The target is small ribosomal subunit protein uS11 from Methylorubrum populi.

Target sequence: MAKEPTRVRRRERKNIVSGVAHVNASFNNTMITITDAQGNTISWSSAGAMGFKGSRKSTPYAAQVAAEDAGRKAAEHGMRTLEVEVSGPGSGRESALRALQAAGFTVTSIRDVTSIPHNGCRPRKRRRV

Starting binder sequence: DFRRRFFRAIRRARSEREAKRVIRRFYRRIQRQLRSGEISDDEEGDRQVAFMEVMTELGKTPRFRRSAGRLPAYFMELLAESQ

Backbone model:
Amino acid sequence: MAKEPTRVRRRERKNIVSGVAHVNASFNNTMITITDAQGNTISWSSAGAMGFKGSRKSTPYAAQVAAEDAGRKAAEHGMRTLEVEVSGPGSGRESALRALQAAGFTVTSIRDVTSIPHNGCRPRKRRRV
Amino acid sequence: DFRRRFFRAIRRARSEREAKRVIRRFYRRIQRQLRSGEISDDEEGDRQVAFMEVMTELGKTPRFRRSAGRLPAYFMELLAESQ
Repeated sequence: MAKEPTRVRRRERKNIVSGVAHVNASFNNTMITITDAQGNTISWSSAGAMGFKGSRKSTPYAAQVAAEDAGRKAAEHGMRTLEVEVSGPGSGRESALRALQAAGFTVTSIRDVTSIPHNGCRPRKRRRV
Repeated sequence: DFRRRFFRAIRRARSEREAKRVIRRFYRRIQRQLRSGEISDDEEGDRQVAFMEVMTELGKTPRFRRSAGRLPAYFMELLAESQ
């Protein structure tokens, strides 16, 4: 039974210095998941998980609270540095980012990973050439 | 009811790939129900939280400890695709 490789890997992850914050700010919710570089979840939170209901789930304040919760839990694992991936059109994306920065994280990059080429009205004229 | 159905389905998964397939199937159903008006935006949001809660609970089970840790990131990818 190869128990030790699994246990050692999990035990050794208690000091995870850098990772990725995945922020989805939809019109109805803000969800934050923080992972290590391999995509293993370290912490998560959302406006709904913090108890916000209805239209309050989509407010900047609800996004701030969710980001603070997810960030605090990640910091307990020693995390200090985040790359941030944001998606969605919601108003909470900036508030979530600022909350992570205020929590003491160094944000090394910010990328919008919403799959949006200009989705219909005008495709690029020059395909392949 | 949704949480129970999802938990029952995903705990039967025998691999990370199979678990992702269950997540995608339930998520696609939610999107169809939202488009048809069968569920509201609030109901969709509650089900998104249920996804995360069930996946977290699954990760506390010894059988799933290796695979469940990456499922929330996969769900975030689905959210990004649907905007």

All structures here are computed, and each effect is judged from the predicted binding interface rather than measured.

What happens when binder Asp46, in helix 3, is mutated to Pro?

Prediction: The modelled interaction gets much weaker. Asp46 forms a salt bridge with target Lys57, whereas Pro finds no lasting contact. Binder Asp42 also loses its bridge to Lys57, and binder Val49 moves from target Gly48 to Trp44. Proline lacks both a charge and a backbone NH, so it probably disturbs the helix as well as the ion pairing.

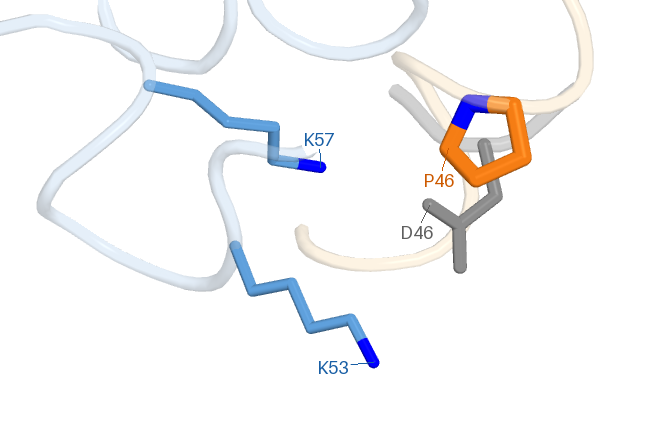
Binder Asp46 to Pro, with the old side chain in gray, the new one in orange, and target Lys53 and Lys57 in blue. The close-ups each come from a single predicted structure, whose polar contacts are dashed; the description keeps to bonds found in a majority of the models.

How does the binder fare with Asp41 to Ala, Phe51 to Met and Pro72 to Gln?

Prediction: This variant is predicted to destabilize the complex greatly. Binder Asp41 in helix 3 rests against target Asn28, and binder Pro72 in helix 4 against target Thr41; their replacements only graze those sites. Position 51 has no steady contact either way. The binder shifts, and its Gln83 lets go of target Thr114 and Ser115. No single mutation can be blamed.

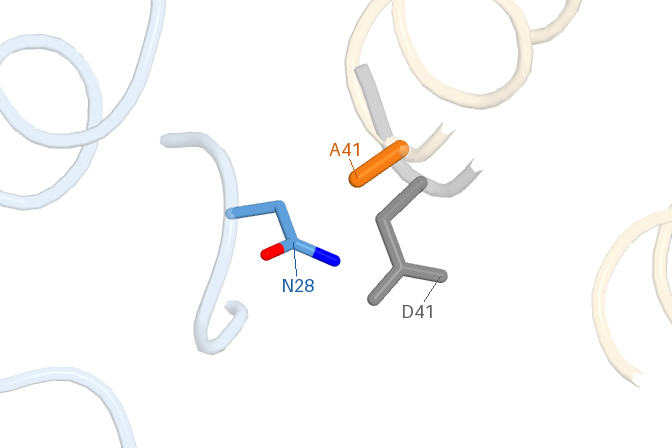
Binder Asp41 to Ala, beside target Asn28.

What if binder Asp42, in helix 3, becomes Glu?

Prediction: The modelled interaction stays about the same, and the starting design is kept. Glu retains the negative charge, but the salt bridge to target Lys57 gives way to light contact with Lys53, Gly54 and Lys57. This particular bridge seems dispensable here, perhaps because binder Asp46 still pairs with the lysine.

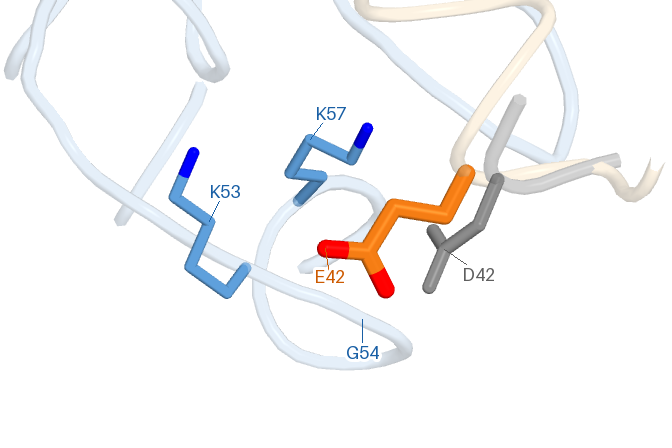
Binder Asp42 to Glu, near target Lys53, Gly54 and Lys57.

What comes of combining Asp46 to Trp, Leu79 to Thr and Ala80 to Thr in the binder?

Prediction: The combination is predicted to diminish binding sharply. No reliable bound arrangement emerges, so the new contacts are unknown. The mutations remove an acid that pairs with target Lys57 and a leucine that covers target Asn24 and Met31. Adjacent threonines may also suit helix 4 poorly, but these effects cannot be separated.

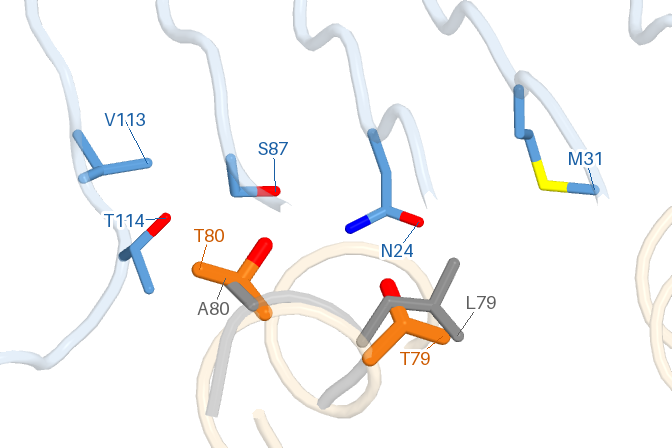
Binder Ala80 to Thr and Leu79 to Thr, laid onto the earlier design's pose near target Asn24, Met31, Ser87, Val113 and Thr114.

What does Ala80 to Val do on its own, in binder helix 4?

Prediction: The modelled interaction gets weaker. Ala80 lightly brushes target Asn24, Ser87 and the Val113 to Ser115 loop, and Val gains no firmer hold. Meanwhile, binder Gln83 loses that loop and binder Met76 loses target Val23. The branched side chain may nudge the end of the helix out of place.

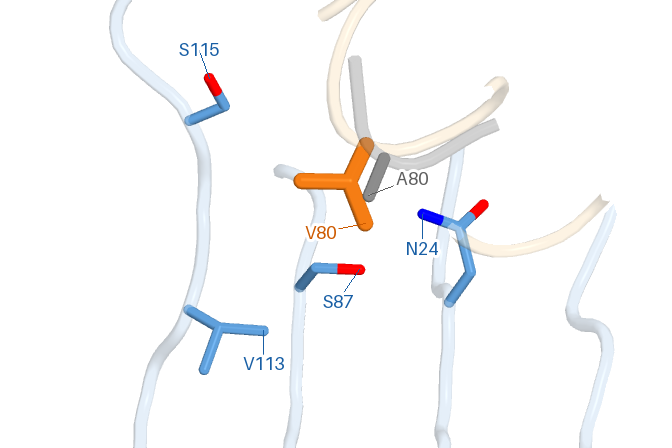
Binder Ala80 to Val, with target Asn24, Ser87, Val113 and Ser115.

How do the binder mutations Gly45 to Ser, Val49 to Asn and Leu79 to His play out together?

Prediction: They are predicted to destabilize the complex. In helix 3, Ser45 settles against target Lys57, while Asn49 trades packing at target Gly48 for a hydrogen bond to Ser46. In helix 4, His79 loses the leucine's close fit with target Asn24 and Met31, and binder Gln83 again releases its loop contacts. The new polar contacts apparently fail to repay the lost packing.

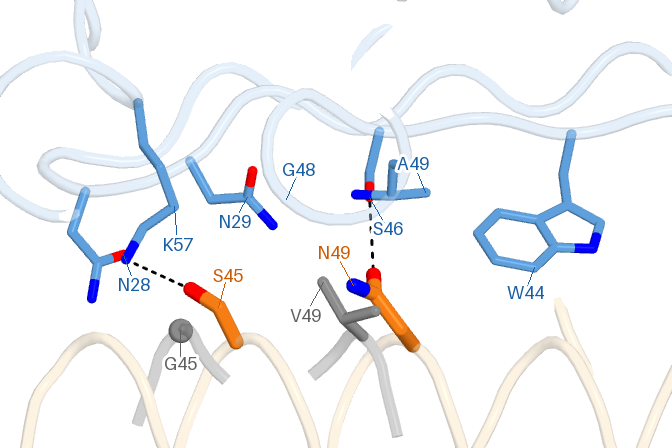
Binder Val49 to Asn and Gly45 to Ser, among target residues including Asn29, Ser46, Gly48 and Lys57.

What happens with binder Gly45 to Val alone?

Prediction: This mutation is predicted to boost binding. Gly45 has no side chain and only skims target Asn29 and Lys57, whereas Val nestles against Asn28, Asn29 and Lys57. Filling that space seems to outweigh the loss of a hydrogen bond from binder Gln83 to the backbone of target Ser115. The variant becomes the best design so far, and Val45 is carried forward.

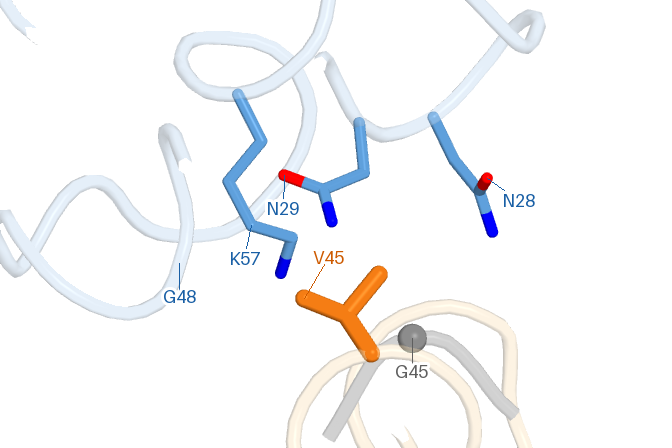
Binder Gly45 to Val, with target Asn28, Asn29, Gly48 and Lys57.

What follows from Asp42 to Ala, Met76 to Gln and Glu81 to Arg in the binder?

Prediction: The modelled interaction gets far weaker than in the best design so far. Ala42 gives up a salt bridge to target Lys57 and a hydrogen bond to the Gly54 backbone. Binder Met76, in helix 4, lies across target His22, Val23, Asn24, Met31 and Thr33; Gln hydrogen-bonds to the backbone there but keeps packing only with His22 and Thr33. Position 81 makes no steady contact. Reduced nonpolar coverage of the target's strands is a plausible cause, though it is not isolated.

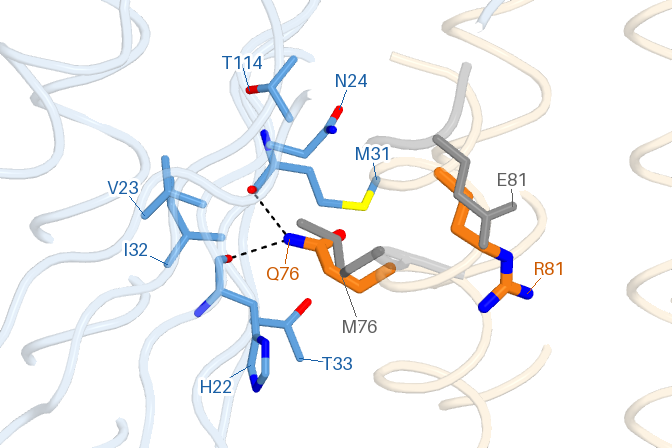
Binder Met76 to Gln and Glu81 to Arg, with target residues including His22, Val23, Asn24, Met31 and Thr33.

What if binder Leu79, in helix 4, is changed to Lys?

Prediction: The change is predicted to destabilize the complex severely. Lys still lies against target Asn24, as Leu does, but other contacts disappear: binder Asp41 with target Asn28, binder Phe75 with target Met31, and binder Met76 with target Val23. A charge beside this largely nonpolar cluster may unsettle how the binder sits.

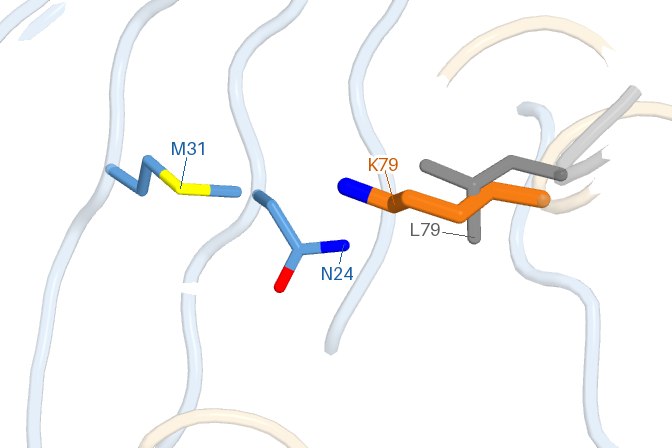
Binder Leu79 to Lys near target Asn24 and Met31, with the old binder laid onto the new pose.

How does the binder respond to Asp41 to Glu, Glu44 to Phe and Arg70 to Glu?

Prediction: These mutations are predicted to diminish binding greatly. In the best design so far, binder Asp41 touches target Asn28 and binder Glu44 hydrogen-bonds to it, while binder Arg70 in helix 4 leans on and hydrogen-bonds to target Asn40. All the replacements make only glancing contact. Loosening the hold on both target loops probably accounts for the drop, with each mutation's share unknown.

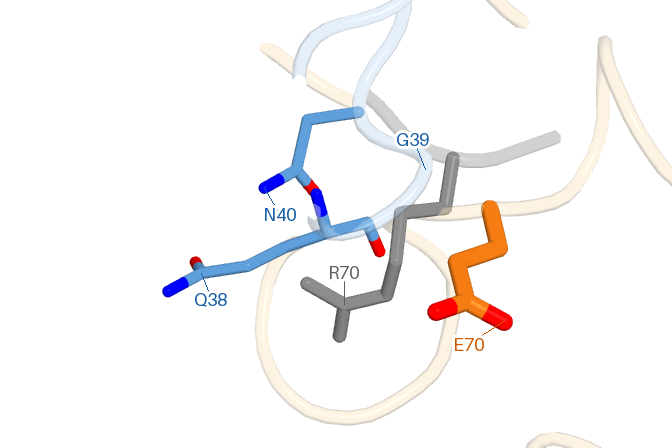
Binder Arg70 to Glu, beside target Gln38, Gly39 and Asn40.

What is the effect of binder Asp41 to Asn, Asp42 to Glu and Phe75 to Ala?

Prediction: The modelled interaction gets much weaker, and the binder cannot be placed with confidence. Beforehand, the aspartates engage target Asn28, Gly54 and Lys57, and binder Phe75 in helix 4 covers target Met31. Asp42 to Glu alone is about neutral in the starting design, which points tentatively toward the lost aromatic ring or the change at position 41.

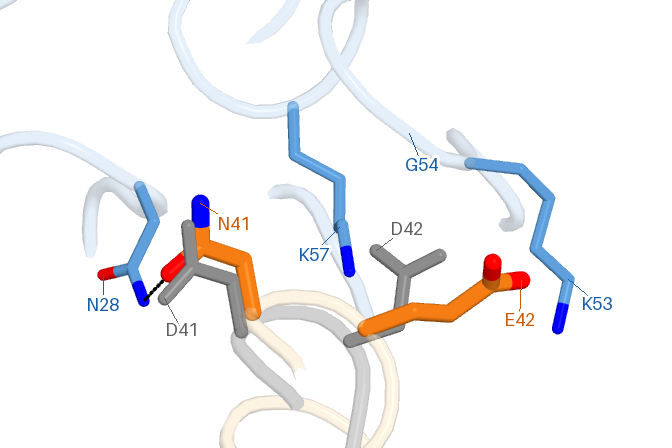
Binder Asp42 to Glu and Asp41 to Asn, with target Asn28, Lys53, Gly54 and Lys57.

What about Gln48 to Arg, in binder helix 3?

Prediction: It is predicted to diminish binding. Gln48 just reaches target Asn29 and Met31, and Arg makes similarly faint contact with Asn24, Ser26 and Met31. The contacts do not explain the decline.

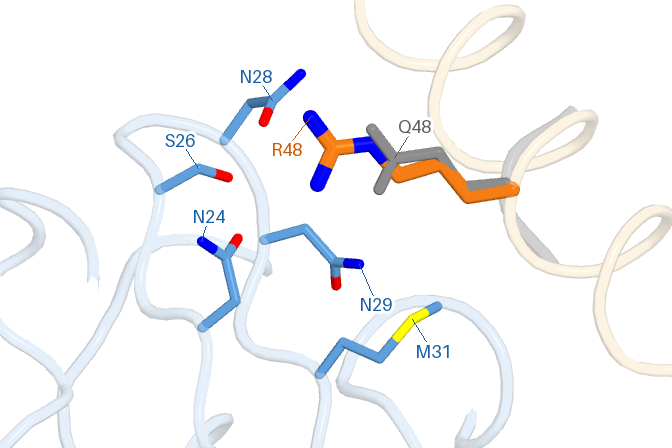
Binder Gln48 to Arg, near target Asn24, Ser26, Asn28, Asn29 and Met31.

What happens when binder Met52, also in helix 3, becomes Ala?

Prediction: This single mutation is predicted to destabilize the complex greatly. Met52 fits against Met31 and Trp44 on the target's strands, and with Ala no dependable pose is found. A methyl group probably cannot span the distance that methionine does, suggesting that this hydrophobic contact anchors the binder.

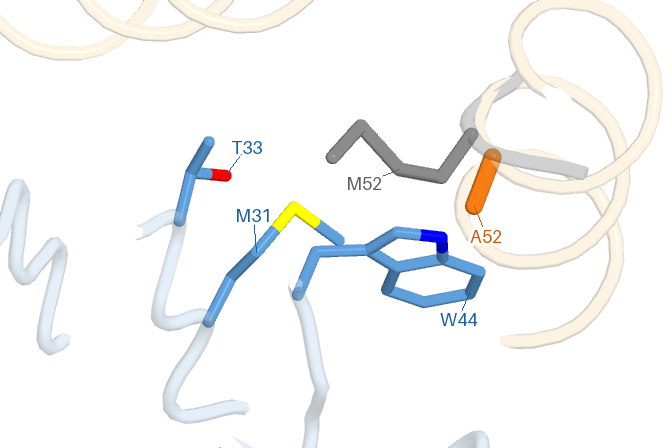
Binder Met52 to Ala, laid onto the earlier design's pose beside target Met31, Thr33 and Trp44.

And if the binder takes Met52 to Tyr, Pro72 to Ser and Leu79 to His?

Prediction: The modelled interaction gets far weaker, again with no trustworthy placement. The original residues sit against target Met31 and Trp44, Thr41, and Asn24, respectively, and each replacement is more polar. A rigid tyrosine ring may fit poorly where flexible methionine lies, but the accompanying mutations prevent a verdict on Tyr itself.

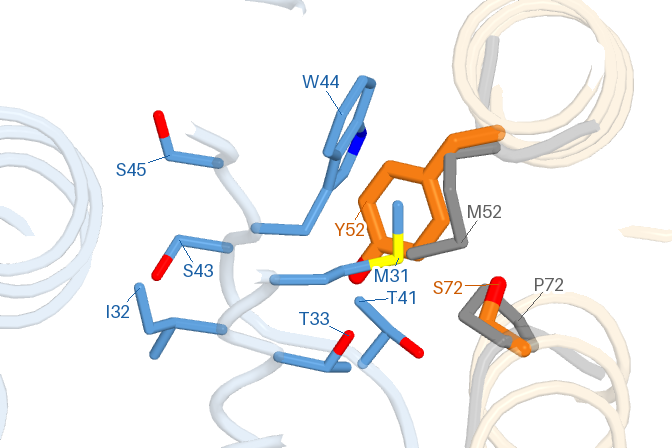
Binder Met52 to Tyr and Pro72 to Ser, laid onto the earlier design's pose with target residues including Met31, Thr33, Thr41 and Trp44.

What results from Gln31 to Leu, Asp41 to Ala and Gly69 to Ser in the binder?

Prediction: The variant is predicted to stabilize the complex. In helix 4, Ser69 keeps the glycine's backbone hydrogen bonds to target Thr41 and adds packing and a hydrogen bond with target Asn40. Binder Ala80 also gains a backbone hydrogen bond to target Ser115. Ala41 largely releases target Asn28, and position 31, in binder helix 2, has no steady contact. Ser69 is a likely contributor, though it is not tested alone. All three mutations are carried into the new best design so far.

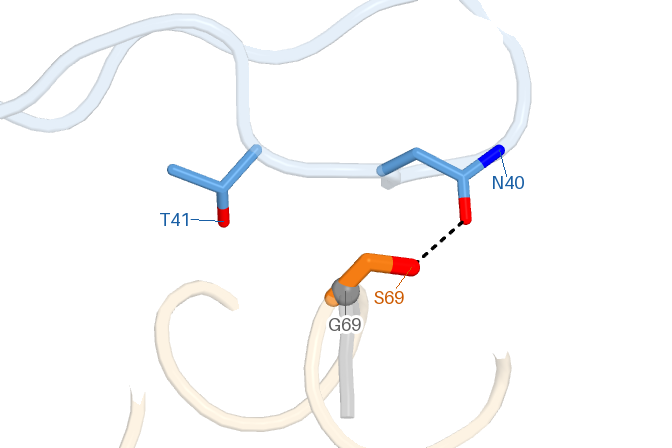
Binder Gly69 to Ser, beside target Asn40 and Thr41.

How does the binder do with Asp1 to Gly, Phe7 to Arg and Leu79 to Lys?

Prediction: This set is predicted to diminish binding sharply. The binder adopts a different pose, in which Lys79 hydrogen-bonds to target Asn24 in place of the leucine's packing. Neither position 1, at the binder's tip, nor position 7, in helix 1, holds the target before or after. The result agrees with Leu79 to Lys alone, although losing Phe7 might also affect the binder's fold.

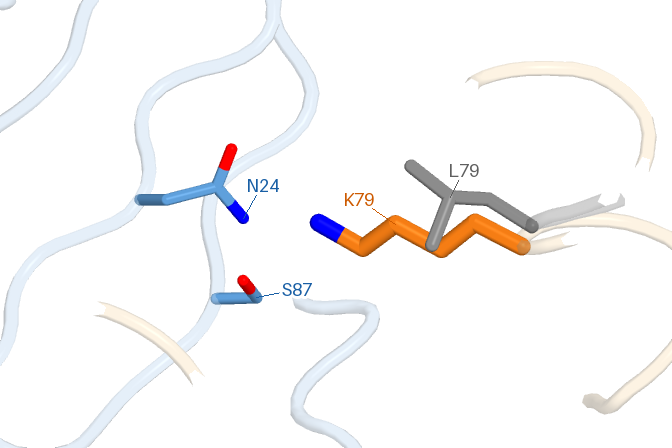
Binder Leu79 to Lys near target Asn24 and Ser87, with the old binder superimposed on the new pose.

What if binder Glu44 to Ala and Phe64 to Met accompany Leu79 to Lys?

Prediction: The modelled interaction gets much weaker, and the bound arrangement is too uncertain to read. Ala cannot supply the side-chain hydrogen bonding that Glu44 offers target Asn28, and the leucine against target Asn24 is gone. Binder Phe64, in helix 4, has no steady target contact to lose. Lys79 is again a suspect, without being the only one.

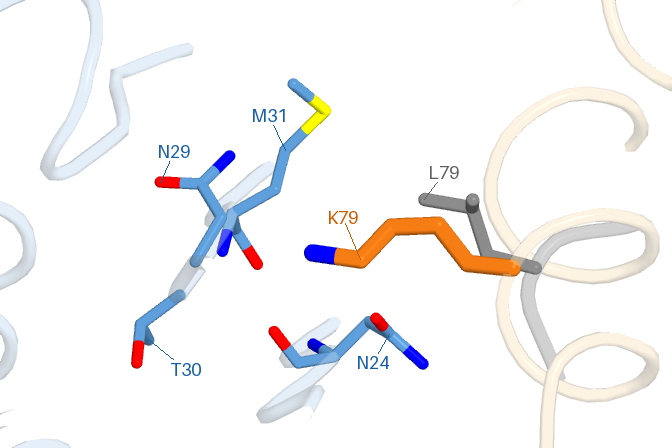
Binder Leu79 to Lys, laid onto the earlier design's pose near target Asn24, Asn29, Thr30 and Met31.

What do Val45 to Gly, Phe51 to Met and Ser69 to Gly do to the binder?

Prediction: Together they are predicted to destabilize the complex. Gly45 gives up the snug fit with target Asn28, Asn29 and Lys57. Gly69 keeps the backbone bonds to target Thr41 but loses Asn40, and position 51 still has no lasting contact. Binder Gln83 gains contact with target Thr114, evidently too little to compensate. This supports the value of Val45 and Ser69 without separating their effects.

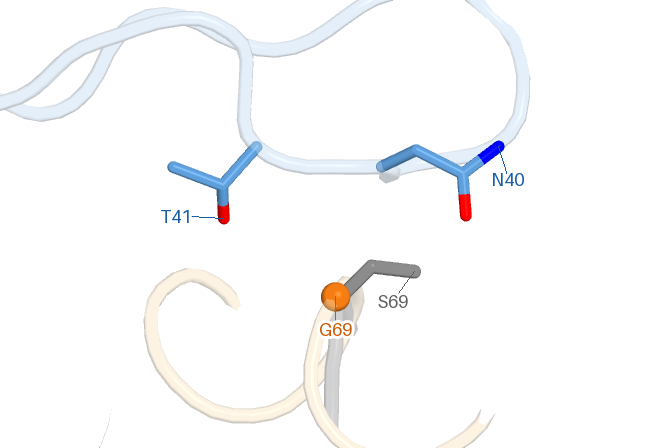
Binder Ser69 to Gly, next to target Asn40 and Thr41.

What does binder Phe64 to Met do by itself?

Prediction: Predicted binding is essentially unchanged, and the mutation is not kept. Neither side chain steadily touches the target. Elsewhere, binder Arg70 gains a hydrogen bond to target Asn40 while binder Asp42 loses its bond to the backbone of target Gly54, changes that may roughly cancel.

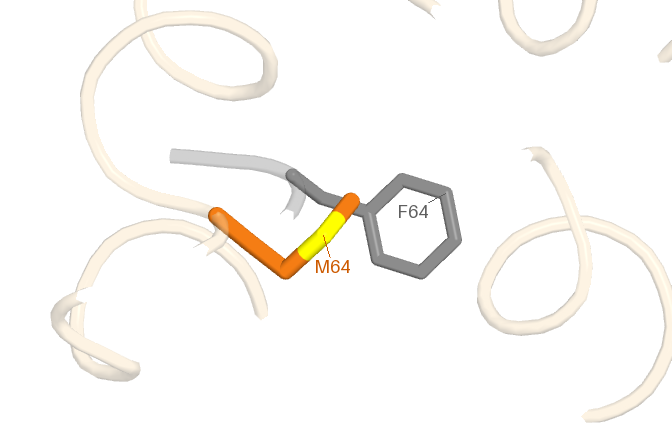
Binder Phe64 to Met, with no target residue close enough to be drawn.

The best design overall carries Gln31 to Leu, Asp41 to Ala, Gly45 to Val and Gly69 to Ser. Its modelled interaction is far stronger than the starting design's, and its interface is predicted with confidence.

Final binder sequence: DFRRRFFRAIRRARSEREAKRVIRRFYRRILRQLRSGEISADEEVDRQVAFMEVMTELGKTPRFRRSASRLPAYFMELLAESQ

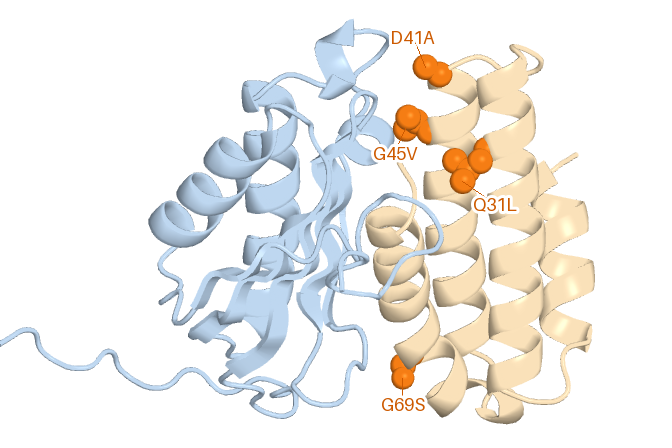
The whole final complex, with the target in pale blue, the binder in pale orange and the side chains that differ from the start as orange spheres.

So what does this target want from a binder?

The predictions favor nonpolar side chains from binder helices 3 and 4 laid across the target's strands. Binder Met52 reaches target Met31 and Trp44, binder Phe75 and Met76 cover the patch around target Met31, and binder Leu79 meets target Asn24. Single mutations give the clearest support for a long hydrophobic residue at 52 and for leucine over lysine at 79; the case for 75 and 76 rests on contacts and combined mutations.

Around this center, the predictions favor compact side chains that fill gaps: binder Val45 against target Asn28, Asn29 and Lys57, and probably binder Ser69, which bonds to target Asn40 while its backbone pairs with Thr41. They also favor keeping polar partners at the edges, with binder Asp42 and Asp46 near target Lys57, binder Glu44 at target Asn28 and binder Arg70 at target Asn40. Binder position 42 tolerates Glu, and position 64 tolerates Met.

The binder changes predicted to hurt on their own are proline at 46, arginine at 48, alanine at 52, lysine at 79 and valine in place of the small Ala80. Variants that gain hydrogen bonds while giving up nonpolar packing on the strands also fare poorly, so the predictions favor adding contacts at the rim while leaving that packing intact.